# Review of nanobody mutants against a putative pyridoxamine 5'-phosphate oxidase domain

The target was pyridoxamine 5'-phosphate oxidase putative domain-containing protein, from Actinomycetota.

Target sequence: MGIAPLSIPVEPHDIGQQLHDRPFSYLITVCDGRSHVVALVPEVDGAVLRFVSTGKTSRRDVEANPFVTVVWPPSETSEYSLIADGRATVNGEGLSIVVGRAVLHRPA

Starting nanobody, numbered sequentially along the chain: EVQLVESGGGLVQAGGSLRLSCAASGSIGRILKAGWYRQAPGKQRVVVASILGSGTALYSNSVKGRFTISRDNAKNTVYLQMNSLKPEDTAVYYCWLFSSSQELYWGQGTQVTVSS

Predicted complex (target, then binder):
Amino acid sequence: MGIAPLSIPVEPHDIGQQLHDRPFSYLITVCDGRSHVVALVPEVDGAVLRFVSTGKTSRRDVEANPFVTVVWPPSETSEYSLIADGRATVNGEGLSIVVGRAVLHRPA
Amino acid sequence: EVQLVESGGGLVQAGGSLRLSCAASGSIGRILKAGWYRQAPGKQRVVVASILGSGTALYSNSVKGRFTISRDNAKNTVYLQMNSLKPEDTAVYYCWLFSSSQELYWGQGTQVTVSS
Repeated sequence: MGIAPLSIPVEPHDIGQQLHDRPFSYLITVCDGRSHVVALVPEVDGAVLRFVSTGKTSRRDVEANPFVTVVWPPSETSEYSLIADGRATVNGEGLSIVVGRAVLHRPA
Repeated sequence: EVQLVESGGGLVQAGGSLRLSCAASGSIGRILKAGWYRQAPGKQRVVVASILGSGTALYSNSVKGRFTISRDNAKNTVYLQMNSLKPEDTAVYYCWLFSSSQELYWGQGTQVTVSS
């Protein structure tokens, strides 16, 4: 009998398989040492996350600092959050994010 | 306070069909994502299907080809058409949706029982 791991790596291109029952994400952008967090739902294509529309602050932050984090909270079927780190580009009124690292994480 | 109300469950013979509905009791804006999960007695909750506001649908392997998720944004209603039902589909089915008001709603569940 073992204790479930606190963190489990997820290959970036497999993220979509974790998202079936996760209703929304938090998009975290950072500029000048301050974070901006917003609840949004991305489209997923392999290792790419696409937010069709975001607020102006998220886009401005990305233009200054392209490194972002996306967090999906625990769901009804999983006690793990999914955390993805990636590099974002402004695309129209939204963002495209190439995920470089992803992990499932649960509280201790 | 807005609540989701499931309907359409019941008893059906194997091979039959049911259509579940999940409607919001009040105004919620647009559906950004919605879905269904189910729980059989003594088992853990499992994913059934989800749908994005764009219409993109995702299905668990156990229901792919037999179930269809859809939504009607004008009525703030999500549907699950269940065809070719099997005894192993017996469970309480729960809906959820995330709306443009950035609120997450859950239903109370509807029983589906498939007899052999």

All structures and outcomes here were predicted by computation, and none was measured.

Mutant 1. With Phe98Val, the binder was predicted to hold the target far less avidly. In the parent sequence, this CDR3 phenylalanine lay against target Pro23, Phe24 and Val41, whereas the mutant could not be placed reliably. Valine is also hydrophobic, but it was probably too short to cover that patch as the ring had. Phe98 was kept.

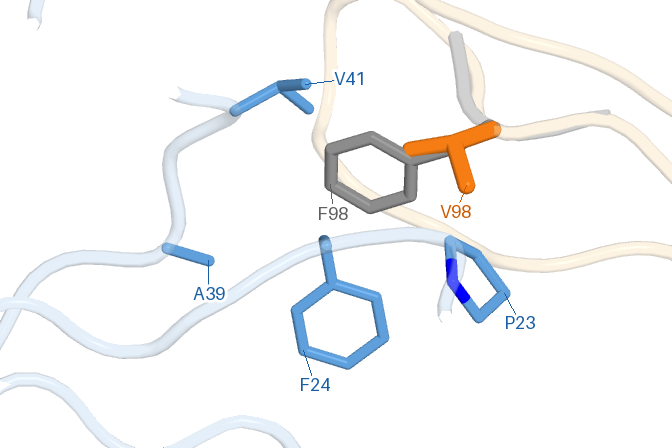
Phe98Val overlaid on the parent pose near target Pro23, Phe24 and Val41, with the old side chain gray, the new one orange and target residues blue. Throughout, dashed lines are the polar contacts of just the one model drawn; a bond that most other predictions lack is treated as absent in the text.

Mutant 2. The computed affinity of Ser50Asp, set against the parent sequence, came out behind. Ser50 in CDR2 had made a hydrogen bond to the backbone of target His20, and the mutant's binding geometry was uncertain. Aspartate lacks serine's hydroxyl donor and would bring negative charge near target Asp21, either of which could have been costly. Serine stayed.

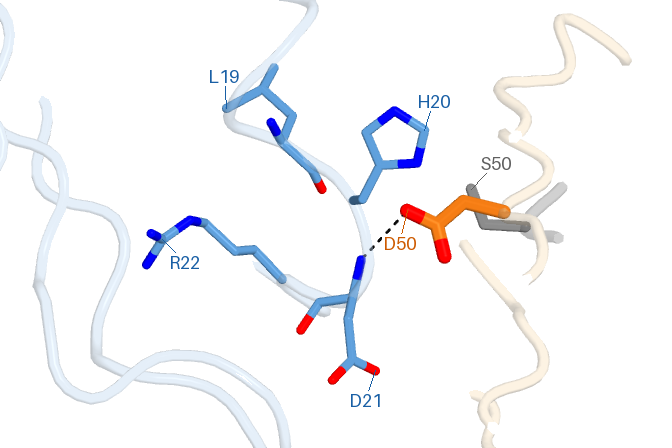
Ser50Asp beside target Leu19, His20, Asp21 and Arg22.

Mutant 3. For Leu104Arg, modelled binding was much weaker than that of the parent sequence. This CDR3 leucine had rested on target Pro23, and no dependable complex emerged with arginine. A proline ring offers nothing to a charged group, so the mutation plausibly spoiled a nonpolar contact. It was dropped.

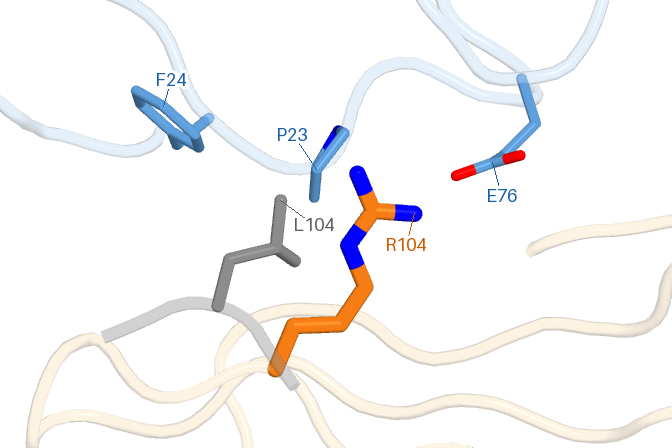
Leu104Arg with target Pro23, Phe24 and Glu76.

Mutant 4. When introduced into the binder, Ser54Gln/Thr56Leu severely impaired predicted binding. In CDR2, Ser54 had hydrogen-bonded to target Glu43, which Thr56 only grazed. Glutamine may have been too long to preserve that bond, and leucine may have been ill suited beside a carboxylate. With no trustworthy structure and both mutations made together, the cause remained open. Neither was retained.

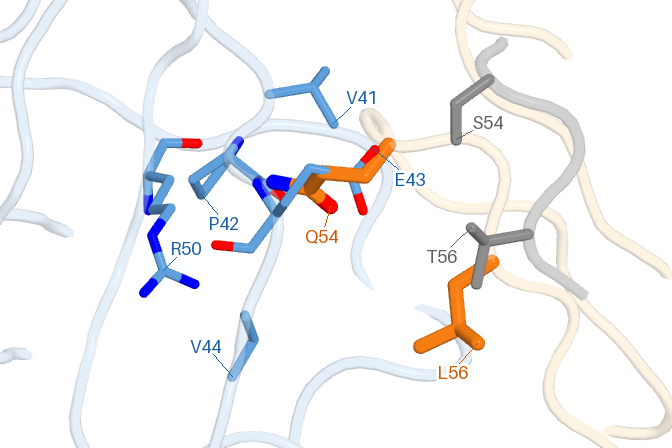
Ser54Gln/Thr56Leu overlaid on the parent pose near target Val41, Pro42, Glu43 and Val44.

Mutant 5. As long as Ser50Lys was included, the binder was expected to fall far short of the parent sequence. The mutation removed the hydroxyl that bonded to the target His20 backbone and left the pose unresolved. Since both charges had now fared poorly here, the likelier explanation was that a site so close to the target backbone suited a small, neutral hydrogen-bonding residue. Ser50 again stayed.

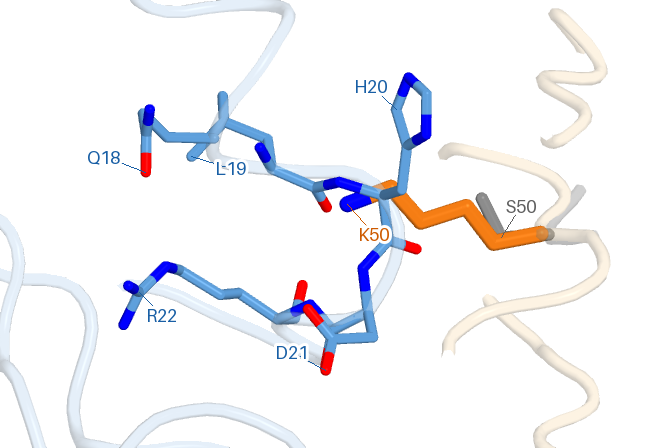
Ser50Lys overlaid on the parent pose beside target residues Gln18 through Arg22.

Mutant 6. In the modelled complex, Ala34Met/Leu52Tyr was a strongly affinity-reducing change. Ala34 in CDR1 had made no lasting target contact, and Leu52 in CDR2 had only brushed target Val41 and Glu43. Those contacts did not explain the loss, and the mutant gave no reliable structure. The residue at position 34 typically faces the nanobody core, so methionine might have disturbed the fold beneath the loops. The pair was discarded.

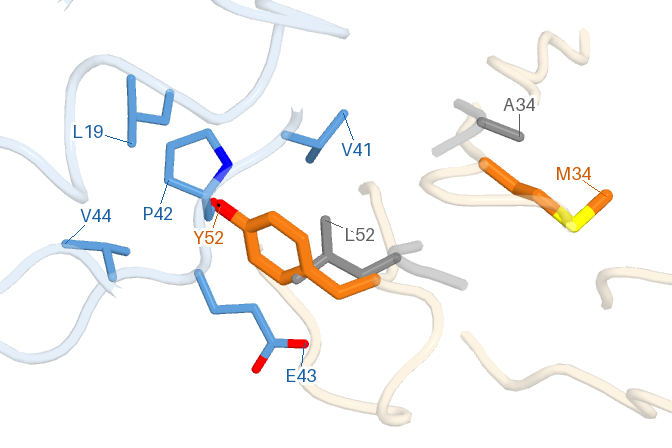
Ala34Met/Leu52Tyr with target Leu19, Val41, Pro42 and Glu43.

Mutant 7. With Thr56Glu/Leu104Met, the binder was predicted to bind much less avidly. Thr56 had sat just within reach of target Glu43, where another glutamate could have been repelled. Leu104 had leaned on target Pro23, which a more flexible methionine might have covered less well. The mutant's placement was uncertain and the two effects could not be separated, so the parent sequence stood without a clear lesson on either.

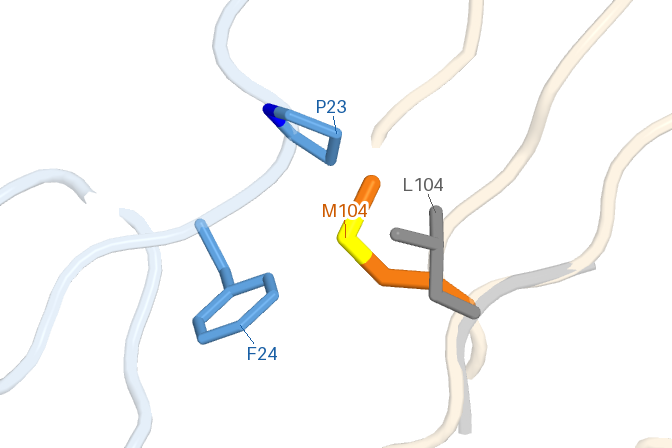
Leu104Met overlaid on the parent pose beside target Pro23 and Phe24.

Mutant 8. The predicted affinity of Lys33Val/Tyr59Ser came out far behind that of the parent sequence. Lys33 in CDR1 had hydrogen-bonded to the backbone of target Leu19 and Arg22 while lying against Pro23 and Val41. Tyr59 in CDR2 had scarcely reached target His20. Valine has neither lysine's length nor its amine, which made Lys33Val the likelier cause, although it was not tried alone and the mutant had no credible pose. Neither mutation was adopted.

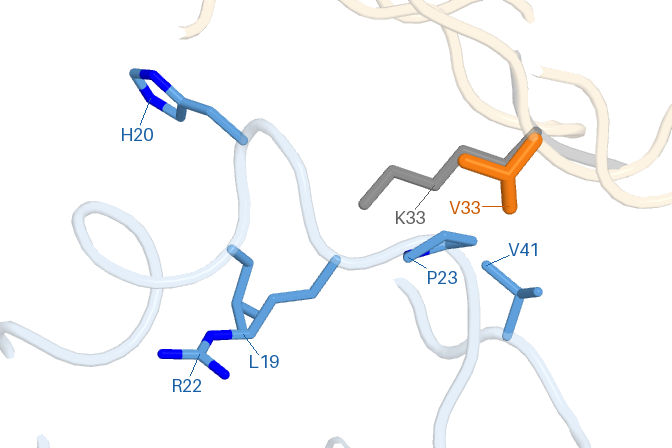
Lys33Val overlaid on the parent pose among target Leu19, Arg22, Pro23 and Val41.

Mutant 9. For Trp96Ile/Phe98Leu, computed binding was far weaker than that of the parent sequence. In CDR3, Trp96 had covered target Asp21 and Pro23, and Phe98 had covered target Pro23, Phe24 and Val41. No convincing complex formed without them. Aromatic faces pack well against proline, and the smaller aliphatic replacements probably could not supply that surface, in keeping with Phe98Val. Both rings were kept.

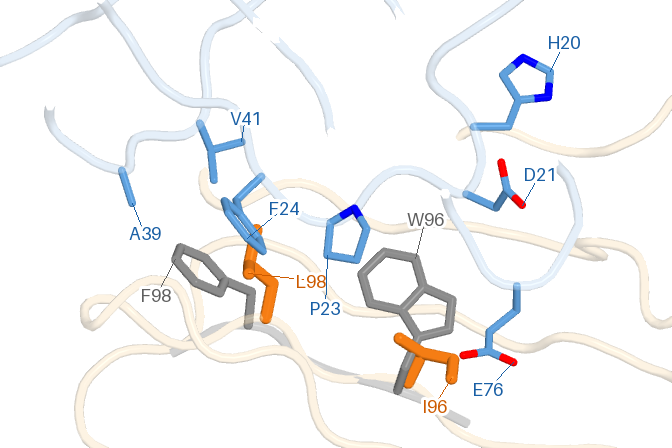
Trp96Ile/Phe98Leu overlaid on the parent pose near target Asp21, Pro23, Phe24 and Val41.

Mutant 10. When introduced into the binder, Arg30Ile had essentially no effect on predicted binding. Neither side chain at this CDR1 position engaged the target consistently, which probably explained why exchanging a charged residue for a hydrophobic one mattered so little. The mutation was not carried forward.

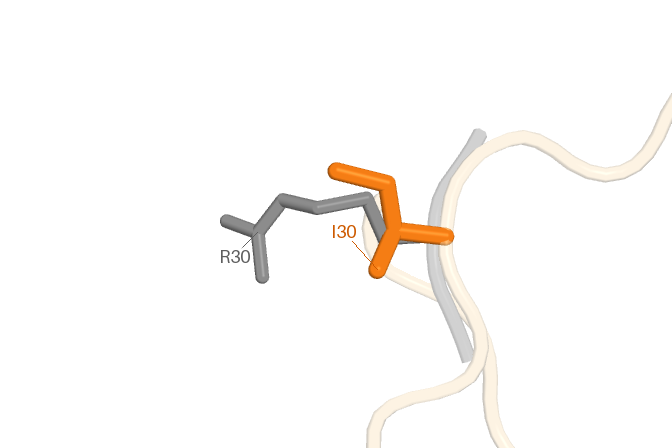
Arg30Ile, with no target residue near enough to be drawn.

Mutant 11. With Leu52Tyr included on its own, the binder was expected to outbind the parent sequence. Where leucine had only skimmed target Val41 and Glu43, tyrosine packed against them, presumably because its ring reached farther. The result also implicated Ala34Met, alone or in combination with the tyrosine, in the loss seen in mutant 6. Leu52Tyr entered the parent sequence.

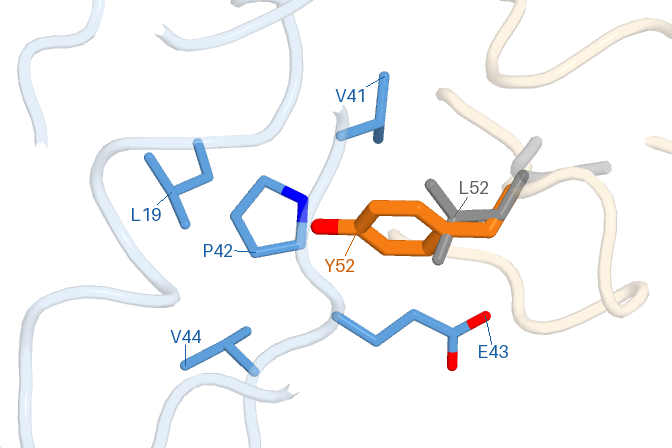
Leu52Tyr beside target Leu19, Val41, Pro42 and Glu43.

Mutant 12. In the modelled complex, Leu58Tyr was an affinity-enhancing change. This CDR2 position lay against target His20 both before and after, so the gain involved no new partner. A flat aromatic ring may have matched the histidine's imidazole better than a branched aliphatic chain did. The mutant became the parent sequence, now carrying Tyr52 and Tyr58.

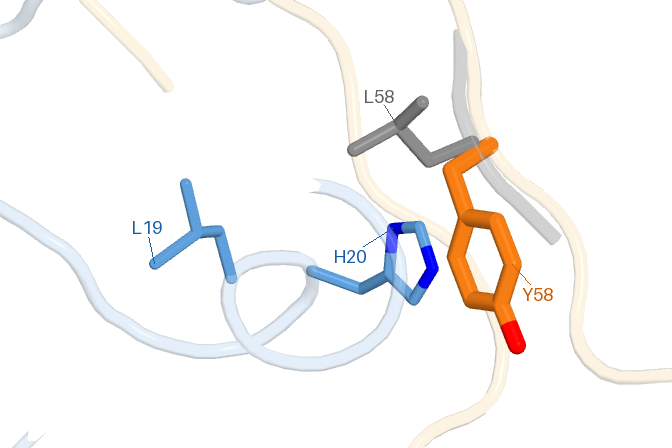
Leu58Tyr beside target Leu19 and His20.

Mutant 13. With Ser54Lys, the binder was predicted to bind about as before. The serine's hydrogen bond to target Glu43 disappeared, and lysine found no stable partner despite its complementary charge. Elsewhere, binder Tyr52 lost its packing against target Val41, while binder Phe98 gained contact with target Ala39. These shifts may have offset one another. Ser54 was retained.

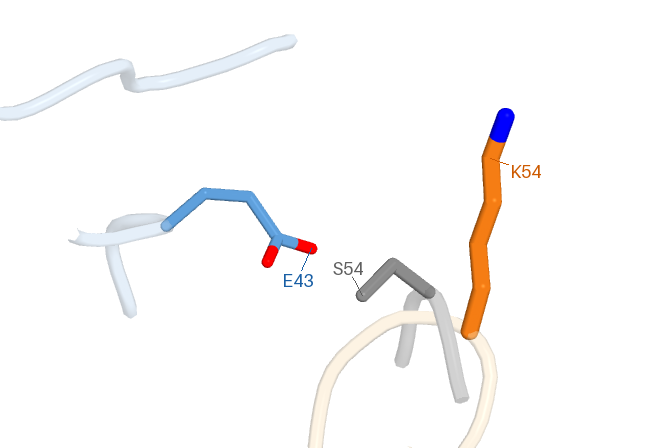
Ser54Lys near target Glu43.

Mutant 14. The computed affinity of Leu32Met/Thr56Ser, set against the parent sequence, came out ahead. Position 32 in CDR1 remained at the fringe of target Val41, and position 56 in CDR2 at the fringe of target Glu43. The contacts therefore did not explain the gain, and neither conservative mutation could be credited separately. Both joined the parent sequence.

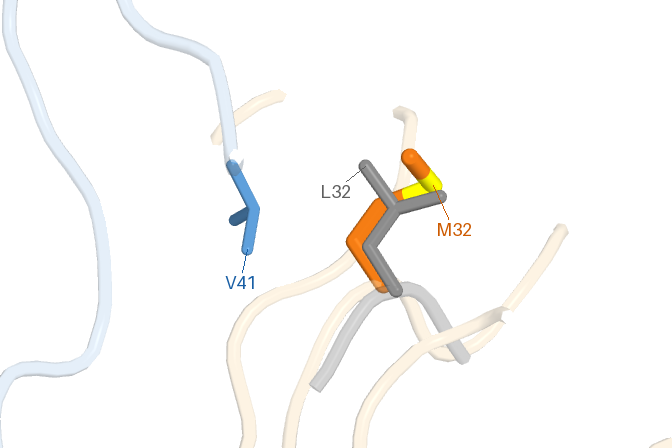
Leu32Met near target Val41.

Mutant 15. For Ser50Ala/Phe98Ile, predicted binding was much weaker than that of the parent sequence. Alanine lacked the hydroxyl that had bonded to the target His20 backbone, and isoleucine lacked the ring that had spanned target Pro23, Phe24 and Val41. The mutant could not be positioned with confidence. Earlier single mutants had shown both positions to be sensitive, so either loss could have contributed. The pair was rejected.

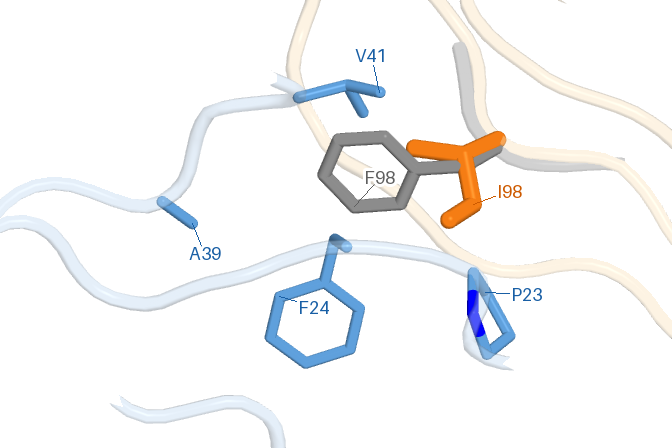
Phe98Ile overlaid on the parent pose near target Pro23, Phe24, Ala39 and Val41.

Mutant 16. When introduced into the parent sequence that now carried Met32 and Ser56, Ser54Lys impaired modelled binding. The hydrogen bond to target Glu43 gave way to a glancing contact, and binder Tyr52 again lost its packing against target Val41. Unlike in mutant 13, binder Phe98 gained nothing at target Ala39, which may have left the losses uncompensated. The effect of this mutation thus appeared to depend on its background. Serine stayed.

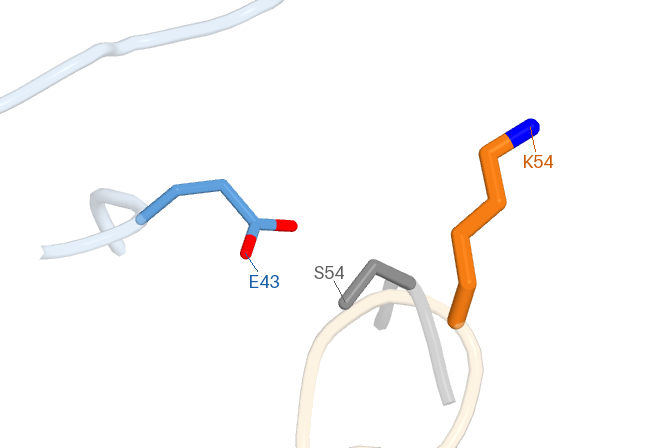
Ser54Lys alongside target Glu43.

Mutant 17. As long as Tyr58Asn/Gln102Tyr was included, the binder was expected to underperform the parent sequence by a wide margin. Asn58 still met target His20, though without an aromatic face. In CDR3, Gln102 had hydrogen-bonded to the backbone of target Ala39, whereas tyrosine made only faint contact with target Ala39 and Leu40. The lost bond and the smaller surface at position 58 could both have mattered. Neither mutation was kept.

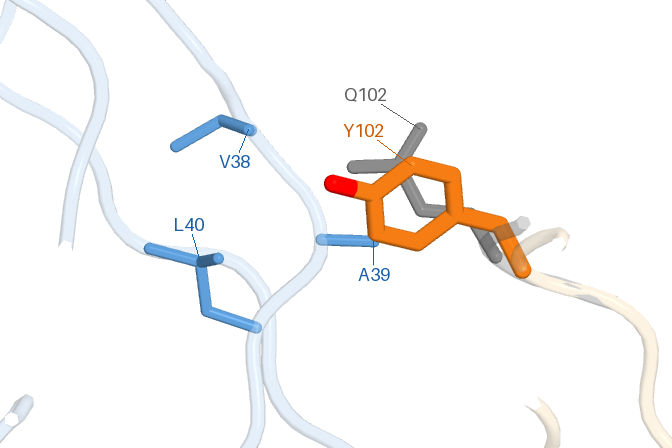
Gln102Tyr beside target Val38, Ala39 and Leu40.

Mutant 18. In the computed complex, Met32Leu/Tyr58Ser was an affinity-reducing change. The restored Leu32 packed against target Val41, which methionine had merely grazed, and Ser58 still contacted target His20. No partner was lost to account for the decline. A preference for a ring at position 58 would fit the leucine, asparagine and serine results, but the reversion at position 32 could not be excluded. The parent sequence was unchanged.

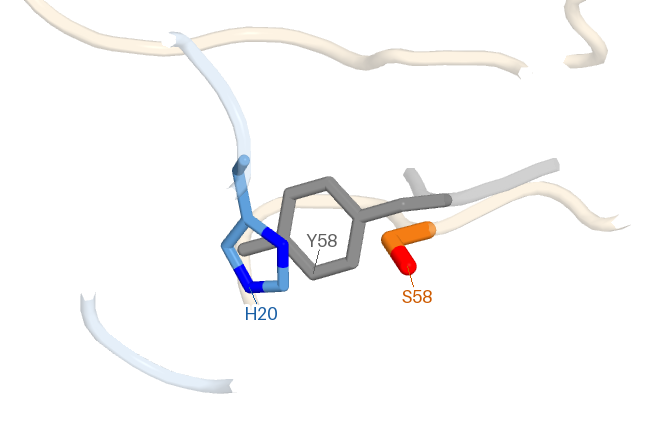
Tyr58Ser beside target His20.

Mutant 19. With Tyr52Leu/Tyr59Ser, the binder was predicted to bind more avidly. In this parent sequence, Tyr52 had hydrogen-bonded to target His20 and packed against His20, Val41 and Glu43, while the restored leucine only brushed the last two. Position 59 made no persistent target contact with either side chain, and binder Trp96 lost its packing against target Asp21. The visible changes were all losses and did not explain the gain. Ser59 might have acted indirectly on the shape of CDR2, but it was never tried alone. Both mutations were carried forward.

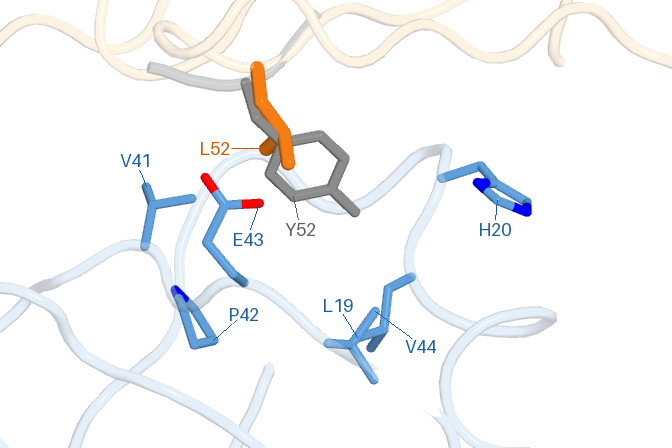
Tyr52Leu among target Leu19, His20, Val41 and Glu43.

Mutant 19 was the best design overall, with a confidently modelled interface and predicted binding far better than at the start. Position 52 had returned to leucine, so its net mutations were Leu32Met/Thr56Ser/Leu58Tyr/Tyr59Ser.

Final sequence: EVQLVESGGGLVQAGGSLRLSCAASGSIGRIMKAGWYRQAPGKQRVVVASILGSGSAYSSNSVKGRFTISRDNAKNTVYLQMNSLKPEDTAVYYCWLFSSSQELYWGQGTQVTVSS

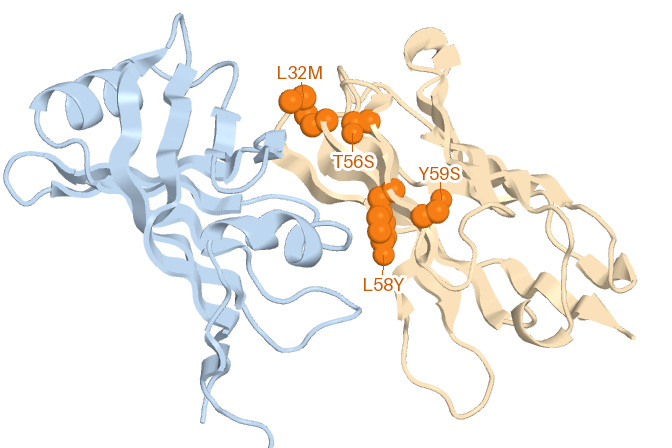
The whole final complex, with the target pale blue, the binder pale orange and the side chains that differ from the start as orange spheres.

The predictions favored a binder that surrounded target Pro23 and the neighboring Phe24 and Val41 with nonpolar surface. That meant an aromatic ring at binder position 98 and leucine at 104, supported by Trp96, which was changed only alongside Phe98. They also favored side chains able to hydrogen-bond to the target backbone: a small, neutral Ser50 for target His20, a long Lys33 for target Leu19 and Arg22, and Gln102 for target Ala39. The evidence for Lys33 and Gln102 came only from paired mutations.

Around that core, the predictions preferred binder Tyr58 against target His20 and, less decisively, Ser54 bonded to target Glu43. Binder framework residues Tyr37, Arg45, Val47 and Trp106 together covered target Asp21, Glu76 and Thr77, with a salt bridge from Arg45 to Glu76, but none was varied. Binder position 52 accepted leucine or tyrosine depending on the background, and position 30 tolerated isoleucine. Met32, Ser56 and Ser59 each arrived in a favorable pair without an evident contact to explain it.

The predictions argued against aliphatic replacements for binder Phe98, either charge at position 50, arginine at 104 and probably methionine at 34. They also gave no reward for placing lysine at position 54 opposite target Glu43, where the short serine did as well or better.